How does a binder grip a surface where greasy side chains lie among polar and charged ones? It has to cover the hydrocarbon while compensating any polar group that it takes out of water. That is the problem posed by this largely helical site on an HdeA/HdeB family protein from Qipengyuania.

The target sequence: MNKSSFSVAALAIASIATSPLAAKESENEKSMRQIAECGYVIYQVEREGIALEYGAETWDSIVSQVSQGTGLEARPYLEMAQAKYKRMERKMGADYTFERLKKRALECNAQL

Our starting binder, a 112-residue nanobody: EVQLVESGGGLVQAGGSLRLSCVASGITISSPFMAWYRQPPGNERDWVATILGKFILYADSVKGRFTVSRDNAKNTLYLQMNSLEPEDTATYYCWDFVTNIWGQGTLVTVSS

Predicted complex (target, then binder):
């Protein structure tokens, strides 16, 4: 029976709070948010039957690769994009929102 | 036959700089999605940086020290590595999303 000489996890918590790491993660988080929004809008537009140069399969792969590389989970950013466009639909209606989705999808593909 | 060939590795003192090149051959098109990875001795391959159209992303450990660039006329991807540290010692690989092809790697050794 070992008396368990060490059980303090406080050191790990302290290392998480470093300012330079948080600032660098914020830059990757901004990119991830933009890329995930692109994946969301491309999917929404494609499922309505509109053909795009780079479709949902391509953007799903892009989001997955960026998530794997950065270690950032994609799901929260995809949920943020969904929430943004659901709010827009409540305020501006379905037709307006779909035109905005189409415009954004084209902007996303132009960045490639 | 499509190939990616890295070059520019070598032995360098801590604090030094190196520029790696990744030349694509066998095709004439530029890929919108390429990345640099590295494998430290005895460890798994780690993501370093991605260029995806206008998006450029870096691992936290290299941000501010490494810069990715591309010369489309030469069909070449570059990795400029500044302020090198011993922890940067690894074999560096380039990777292309479209072909899912890896280069053979180029060894970088950073001495203390």
């Amino acid at each position: 029976m070992n008396k368990s000489s060490f059980s303090v996890a406080a050191l790990a918590i302290a290392s998480i709070a470093t300012s330079p790491l948080a600032a660098k993660e914020s830059e990757n988080e901004k990119s991830m948010r933009q890329i995930a929004e692109c994946g969301y809008v491309i999917y929404q537009v494609e499922r309505e039957g509109i053909a795009l140069e780079y479709g949902a399969e391509t953007w799903d792969s892009i989001v997955s690769q960026v998530s794997q590389g950065t270690g950032l989970e994609a799901r929260p950013y995809l949920e943020m994009a969904q929430a943004k466009y659901k709010r827009m639909e409540r305020k501006m209606g379905a037709d307006y929102t779909f035109e905005r989705l189409k415009k954004r999808a084209l902007e996303c593909n132009a960045q490639l | 036959e499509v190939q990616l060939v890295e070059s520019g590795g070598g032995l360098v003192q801590a604090g030094g700089s190196l520029r790696l090149s990744c030349v694509a051959s066998g095709i004439t098109i530029s890929s919108p999605f390429m990345a640099w990875y590295r494998q430290p001795p005895g460890n798994e391959r780690d993501w370093v940086a991605t260029i995806l159209g206008k998006f450029i992303l870096y691992a936290d450990s290299v941000k501010g020290r490494f810069t990715v660039s591309r010369d489309n006329a030469k069909n070449t991807l570059y990795l400029q590595m500044n302020s090198l540290e011993p922890e940067d010692t690894a074999t560096y690989y380039c990777w292309d999303f479209v072909t899912n092809i890896w280069g053979q790697g180029t060894l970088v050794t950073v001495s203390s």

Every structure here is computed rather than measured, so take each effect on binding as a prediction. Numbering runs sequentially along each chain, not by an antibody scheme. Each step makes substitutions in the parent, the best binder so far.

## Step 1: Positions 55 and 56

How do Phe55→Asn and Ile56→Thr, in CDR2, affect the thermodynamic favourability of binding?

Result: It is predicted to go up. Phe55 lies against target Gln34, Ile35 and Gln111, whereas Asn55 rests on target Ser31. Ile56 has no steady partner, but Thr56 hydrogen-bonds to target Glu27 and makes a backbone hydrogen bond to target Ser31. These bonds plausibly outweigh the lost packing, though we cannot credit either substitution alone. Both carry forward.

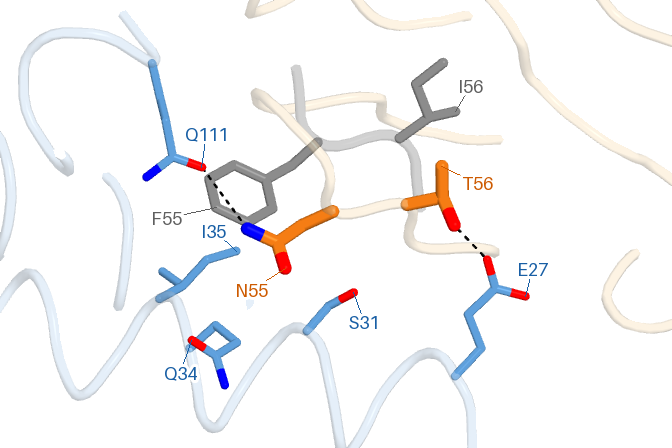
Phe55→Asn and Ile56→Thr, with old side chains gray, new ones orange, and target Glu27, Ser31, Gln34, Ile35 and Gln111 blue. The close-ups each come from a single predicted structure, whose polar contacts are dashed; the discussion ignores those that don't recur across predictions.

## Step 2: Positions 56 and 58

How would you characterise the effect of Thr56→Tyr with Tyr58→Arg?

Result: Unfavourable, as predicted binding suffers. Arg58 forms a salt bridge with target Glu27, but position 56 trades its hydrogen bond to that glutamate for simple packing, and binder Leu52, Leu57 and Phe97 lose contacts. The charge pair apparently cannot repay this. The parent stays.

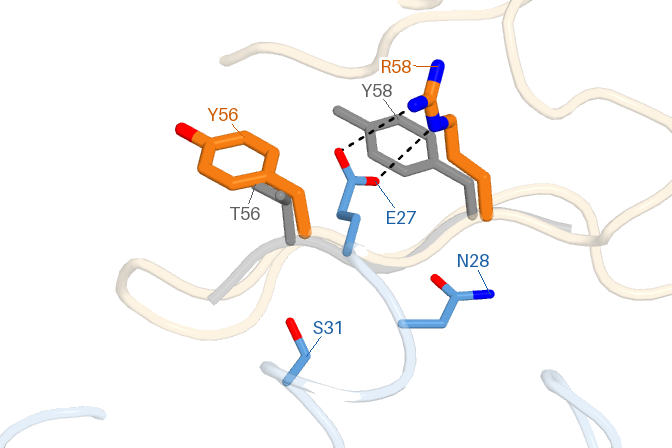
Thr56→Tyr and Tyr58→Arg beside target Glu27, Asn28 and Ser31.

## Step 3: Positions 55 and 56

How would you describe the impact of Asn55→Tyr with Thr56→Met?

Result: Negative, the prediction says. Tyr55 reaches target Gln34 and Ile35, but Met56 only grazes target Ser31, and threonine's hydrogen bonds vanish. Methionine has no hydroxyl to offer a carboxylate, which may explain the decline. We keep neither.

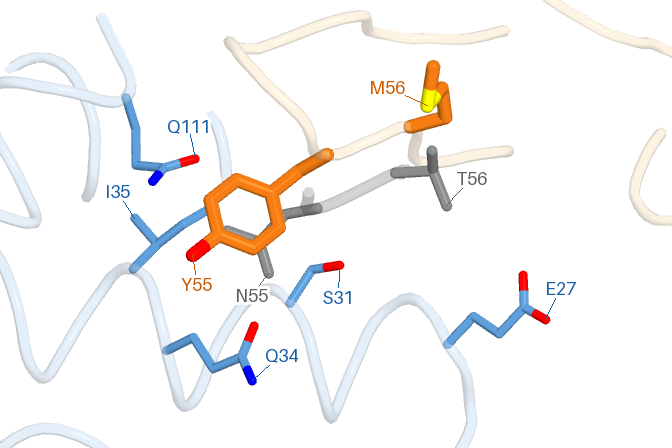
Asn55→Tyr and Thr56→Met near target Glu27, Ser31, Gln34 and Ile35.

## Step 4: Position 31

Does the binder hold more tightly or more loosely with Ser31→Asn in its CDR1?

Result: Neither; it is predicted to bind about as well. The serine has no stable contact, while asparagine hydrogen-bonds to the backbone of target Ala110 and meets target Gln111. Binder Pro32 and Phe97 lose contacts, perhaps cancelling the gain. The parent stands.

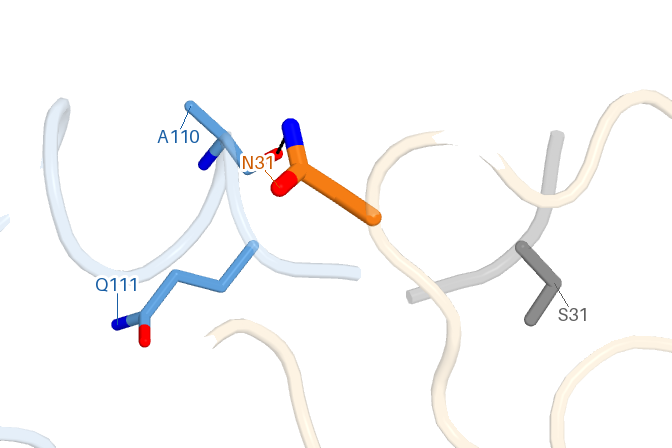
Binder Ser31→Asn by target Ala110 and Gln111, with the old binder overlaid on the new pose.

## Step 5: Positions 52 and 57

What do Leu52→His and Leu57→Tyr do to affinity?

Result: They lower predicted affinity sharply. In the parent, Leu52 touches target Gln111 and Leu112, and Leu57 sits against target Ser31, Val66 and Thr70. The variant has no reliable modelled placement, so we can only suspect that more polar rings fit these spots poorly. Both leucines stay.

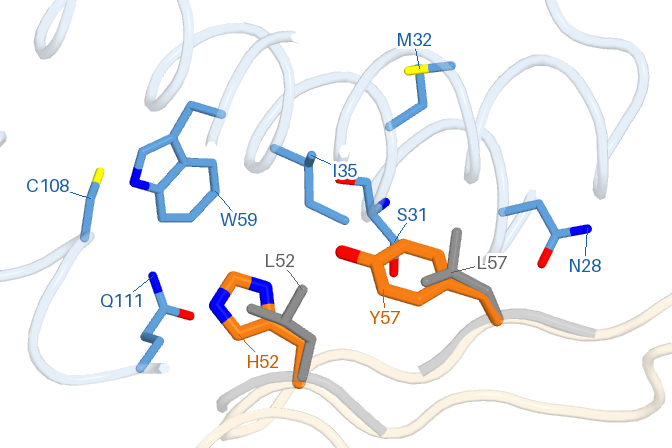
Leu52→His and Leu57→Tyr overlaid on the parent's pose, near target Ser31, Met32, Ile35, Trp59 and Gln111.

## Step 6: Positions 32 and 52

What happens to the favourability of binding with Pro32→Gly and Leu52→His?

Result: It falls steeply in the prediction. Both original residues lean on target Gln111 and Leu112, and the variant cannot be placed with confidence. Histidine at 52 is common to this step and the previous one, making it a suspect, but it is never tested alone. We drop the pair.

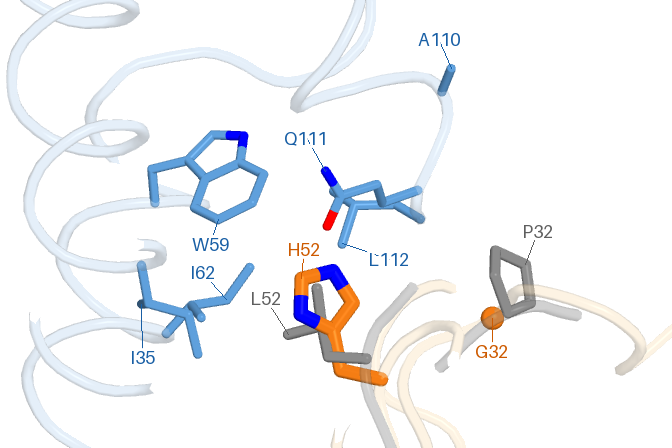
Pro32→Gly and Leu52→His among target Ile35, Trp59, Ile62, Gln111 and Leu112.

## Step 7: Positions 52 and 56

Can you characterise the effect of Leu52→Glu with Thr56→Ser?

Result: Very unfavourable; modelled binding suffers badly. No trustworthy pose emerges. Serine could in principle preserve threonine's hydrogen bond to target Glu27, so the likelier trouble is a charge where leucine meets target Leu112. That remains an inference, and the parent is retained.

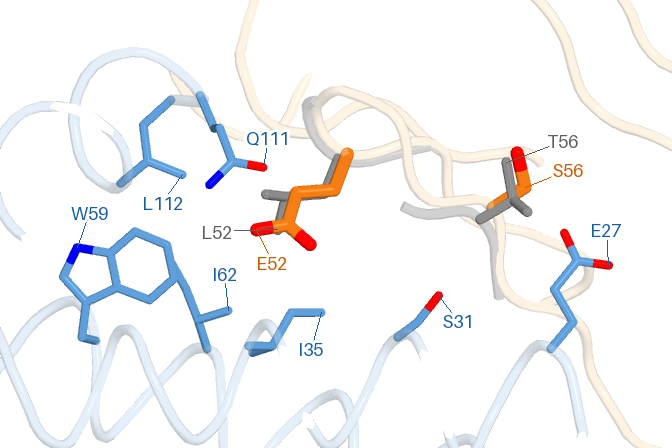
Leu52→Glu and Thr56→Ser overlaid on the parent's pose, with target Glu27, Ser31, Ile35 and Leu112.

## Step 8: Positions 53 and 55

What impact would you expect from Gly53→Tyr with Asn55→Arg?

Result: Strongly negative, by prediction. Gly53 just brushes target Gln111, and Asn55 rests on target Ser31. Two much larger side chains might crowd the interface or distort CDR2, but there is no dependable pose to tell us. Neither is kept.

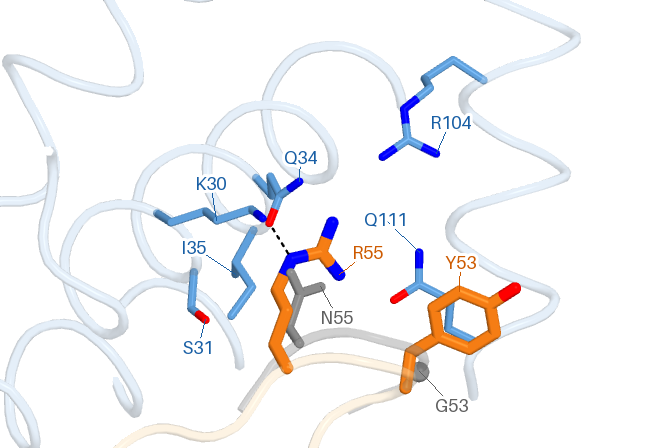
Gly53→Tyr and Asn55→Arg near target Lys30, Ser31, Gln34, Arg104 and Gln111.

## Step 9: Positions 32 and 55

Would Pro32→Gly with Asn55→Phe bind more tightly or more loosely than the parent?

Result: Neither; computed binding is about the same. Phe55 regains target Gln34, Ile35 and Gln111, while Gly32 largely withdraws from target Gln111 and Leu112, and binder Phe33, Leu52 and Leu57 shed contacts. Gains and losses may balance, and the parent stays. Since glycine is tolerated here, suspicion of His52 in step 6 grows.

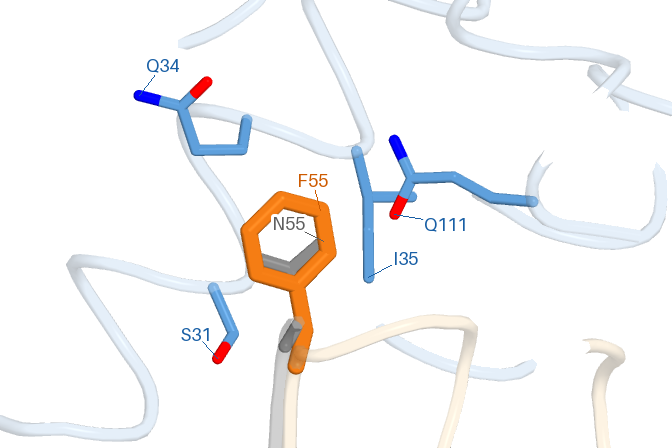
Asn55→Phe beside target Ser31, Gln34, Ile35 and Gln111.

## Step 10: Position 32

What does Pro32→Ser do to affinity for the target?

Result: It raises predicted affinity. Proline presses against target Gln111 and Leu112, whereas serine scarcely reaches that glutamine, so the contacts do not explain the gain. Perhaps removing proline's ring lets CDR1 settle more comfortably. Ser32 joins the parent.

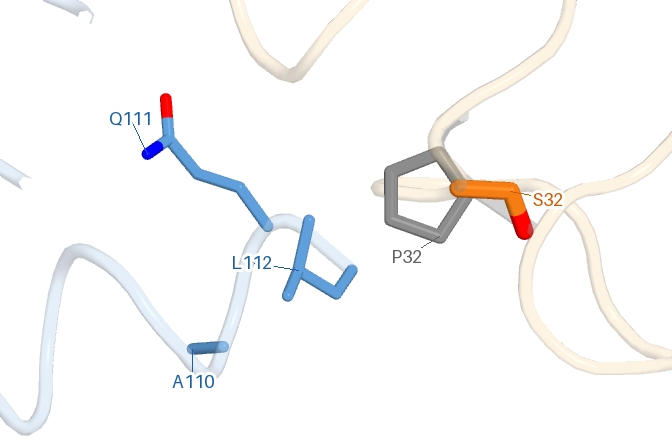
Pro32→Ser next to target Ala110, Gln111 and Leu112.

## Step 11: Position 33

How is the favourability of binding affected by Phe33→Ile?

Result: It is computed to go down. Both side chains contact target Ile62 and Leu112, and binder Leu52 even gains target Trp59. The partners alone give no explanation, though a broad aromatic ring may fill this space better than a shorter, branched chain. Phe33 remains.

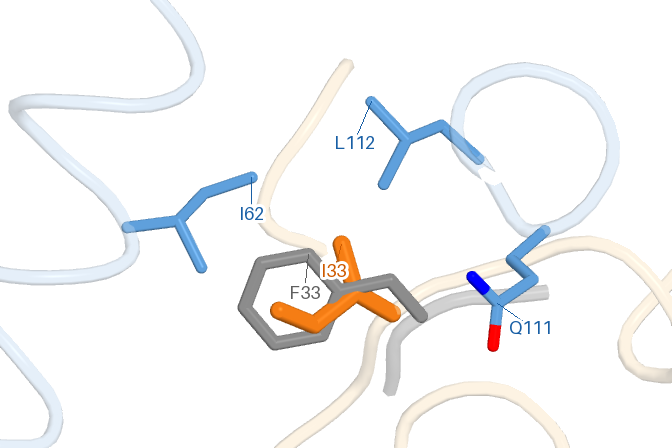
Phe33→Ile with target Ile62, Gln111 and Leu112.

## Step 12: Positions 32 and 52

How would you characterise Ser32→Asp together with Leu52→Met?

Result: Unfavourable, with weaker predicted binding. Asp32 makes fuller contact with target Gln111, while Met52 leaves that residue and reaches target Ile35 and Trp59. Binder Asn55 gains a hydrogen bond, and Phe97 loses target Thr58. Partly burying a charge, or ordering a flexible methionine, could cost more than the new contacts return. We keep the parent.

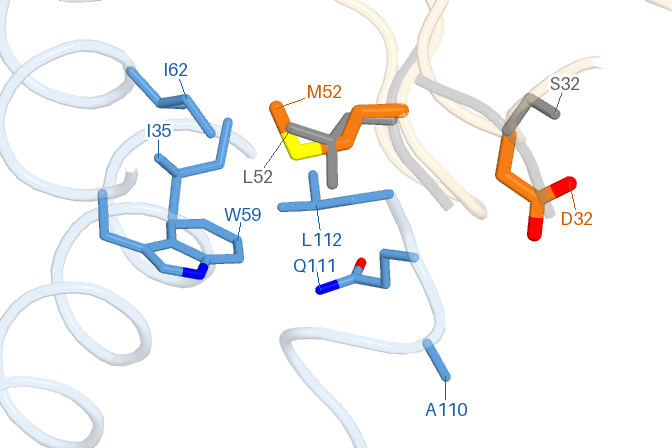
Ser32→Asp and Leu52→Met among target Ile35, Trp59, Gln111 and Leu112.

## Step 13: Position 58

How would you describe the impact of Tyr58→Glu?

Result: Severely negative in the model. The backbone hydrogen bond to target Asn28 survives, but the ring's packing against target Glu27 disappears, as does binder Thr56's hydrogen bond to it. Repulsion between the two glutamates is a reasonable inference. Tyr58 stays.

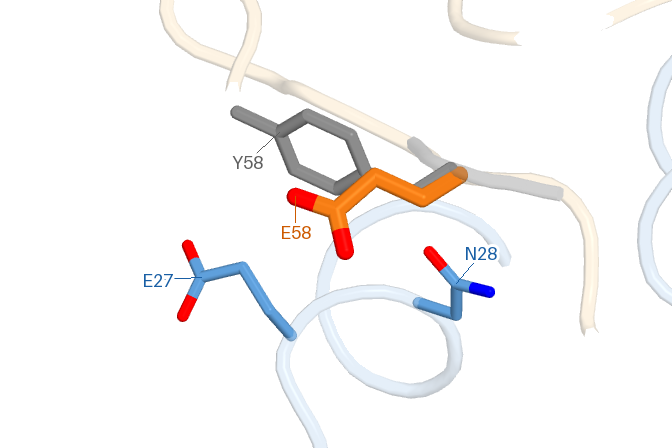
Tyr58→Glu beside target Glu27 and Asn28.

## Step 14: Position 55

Could you tell me whether Asn55→Asp binds more tightly or more loosely than the parent?

Result: Far more loosely, according to the prediction. Both residues rest on target Ser31, so the contacts leave this unexplained. Their shapes are nearly identical, which points to charge: a carboxylate is harder to pull from water than an amide. Asn55 is retained.

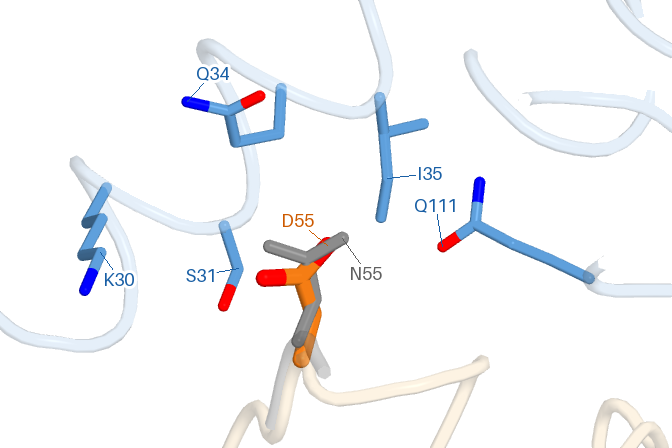
Asn55→Asp near target Lys30, Ser31, Gln34, Ile35 and Gln111.

## Step 15: Positions 52 and 58

What do Leu52→Ile and Tyr58→Phe do to affinity?

Result: They leave predicted affinity about unchanged. Ile52 keeps target Gln111 and exchanges target Leu112 for Ile35. Phe58 preserves both the packing against target Glu27 and the backbone bond to target Asn28, suggesting that tyrosine's hydroxyl is dispensable. The parent continues.

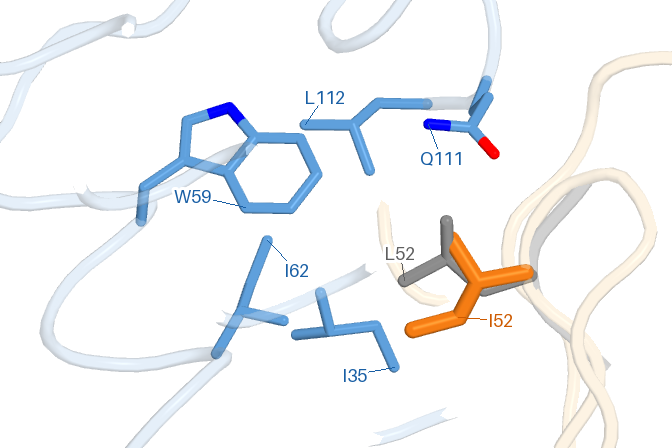
Leu52→Ile among target Ile35, Trp59, Ile62, Gln111 and Leu112.

## Step 16: Position 57

How does Leu57→Ser affect the favourability of binding?

Result: It is predicted to drop sharply, and the binder finds no convincing pose. Leucine spans target Ser31, Val66 and Thr70, a patch that small, polar serine probably cannot cover. Because this substitution comes alone, we can assign the loss to position 57. Leu57 stays.

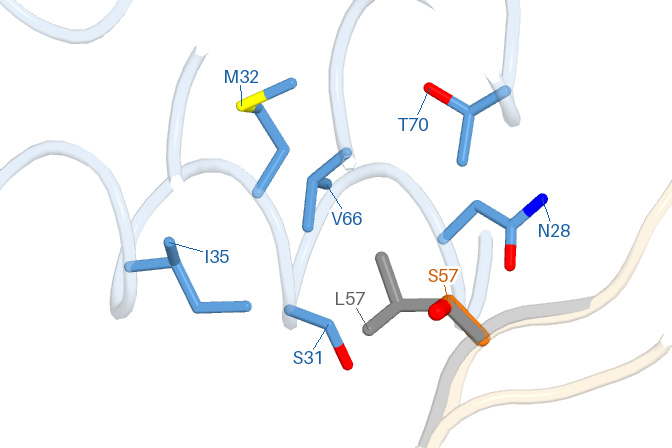
Leu57→Ser overlaid on the parent's pose, with target Ser31, Met32, Val66 and Thr70.

## Step 17: Positions 52 and 54

Can you characterise the effect of Leu52→Tyr with Lys54→Arg?

Result: Highly unfavourable; predicted binding suffers greatly, and the pose is uncertain. Lys54 only skims target Gln111, and arginine conserves its charge. A bulky tyrosine in leucine's place against target Gln111 and Leu112 therefore seems the likelier cause. Neither carries forward.

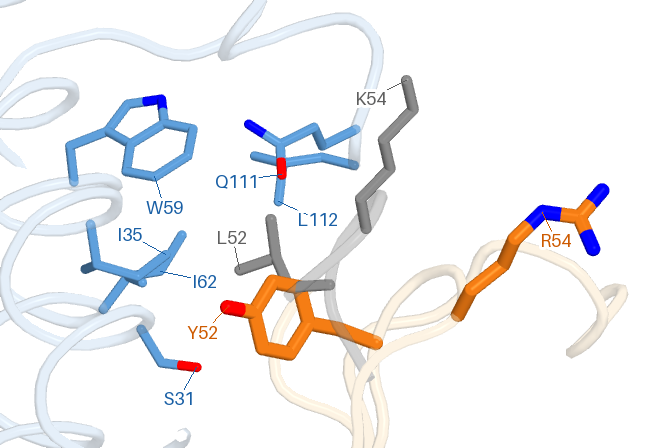
Leu52→Tyr and Lys54→Arg near target Ile35, Trp59, Gln111 and Leu112.

## Step 18: Positions 31 and 98

How would you describe the impact of binder Ser31→Asn with Val98→Lys?

Result: Positive, the prediction says. In CDR3, Val98 hardly meets target Tyr54 and Leu112, whereas Lys98 hydrogen-bonds to that leucine's backbone. Leu112 ends the target chain, so its terminal carboxylate may welcome a positive charge. Binder Ser31 now lies against target Gln111, while Asn31 only grazes it and target Ala110. Asn31 is neutral in step 4, which hints that lysine is responsible, although that parent differs. Both carry forward.

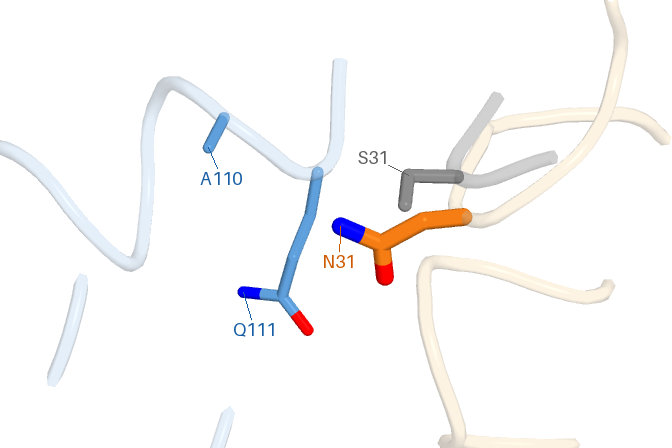
Binder Ser31→Asn beside target Ala110 and Gln111.

## What does this target want?

The best design combines Ser31→Asn, Pro32→Ser, Phe55→Asn, Ile56→Thr and Val98→Lys, and is predicted to bind far better than the start.

Its sequence: EVQLVESGGGLVQAGGSLRLSCVASGITISNSFMAWYRQPPGNERDWVATILGKNTLYADSVKGRFTVSRDNAKNTLYLQMNSLEPEDTATYYCWDFKTNIWGQGTLVTVSS

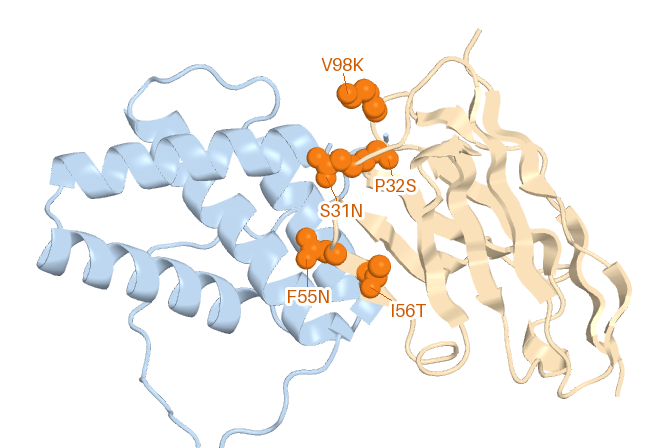
The final complex, with the target pale blue, the binder pale orange, and side chains that differ from the start as orange spheres.

The predictions favour a hydrophobic centre: aromatic Phe33 against target Ile62 and Leu112, leucine or isoleucine at 52 near target Ile35 and Gln111, and Leu57 across target Ser31, Val66 and Thr70. Binder Trp47 and Phe97 add packing, though neither is varied here.

Around that centre they favour well-placed polar groups, with Thr56 bonding to target Glu27 and Lys98 reaching the target's last residue. They also prefer serine to proline at binder position 32, a neutral side chain at 55 and an aromatic ring at 58.

They disfavour acids at 55 and 58, serine at 57 and isoleucine at 33. Every variant with a ring or a charge at 52 also fares much worse, although each carries a second substitution. On these predictions, the approach to take is to preserve the hydrophobic centre and refine the polar contacts around it.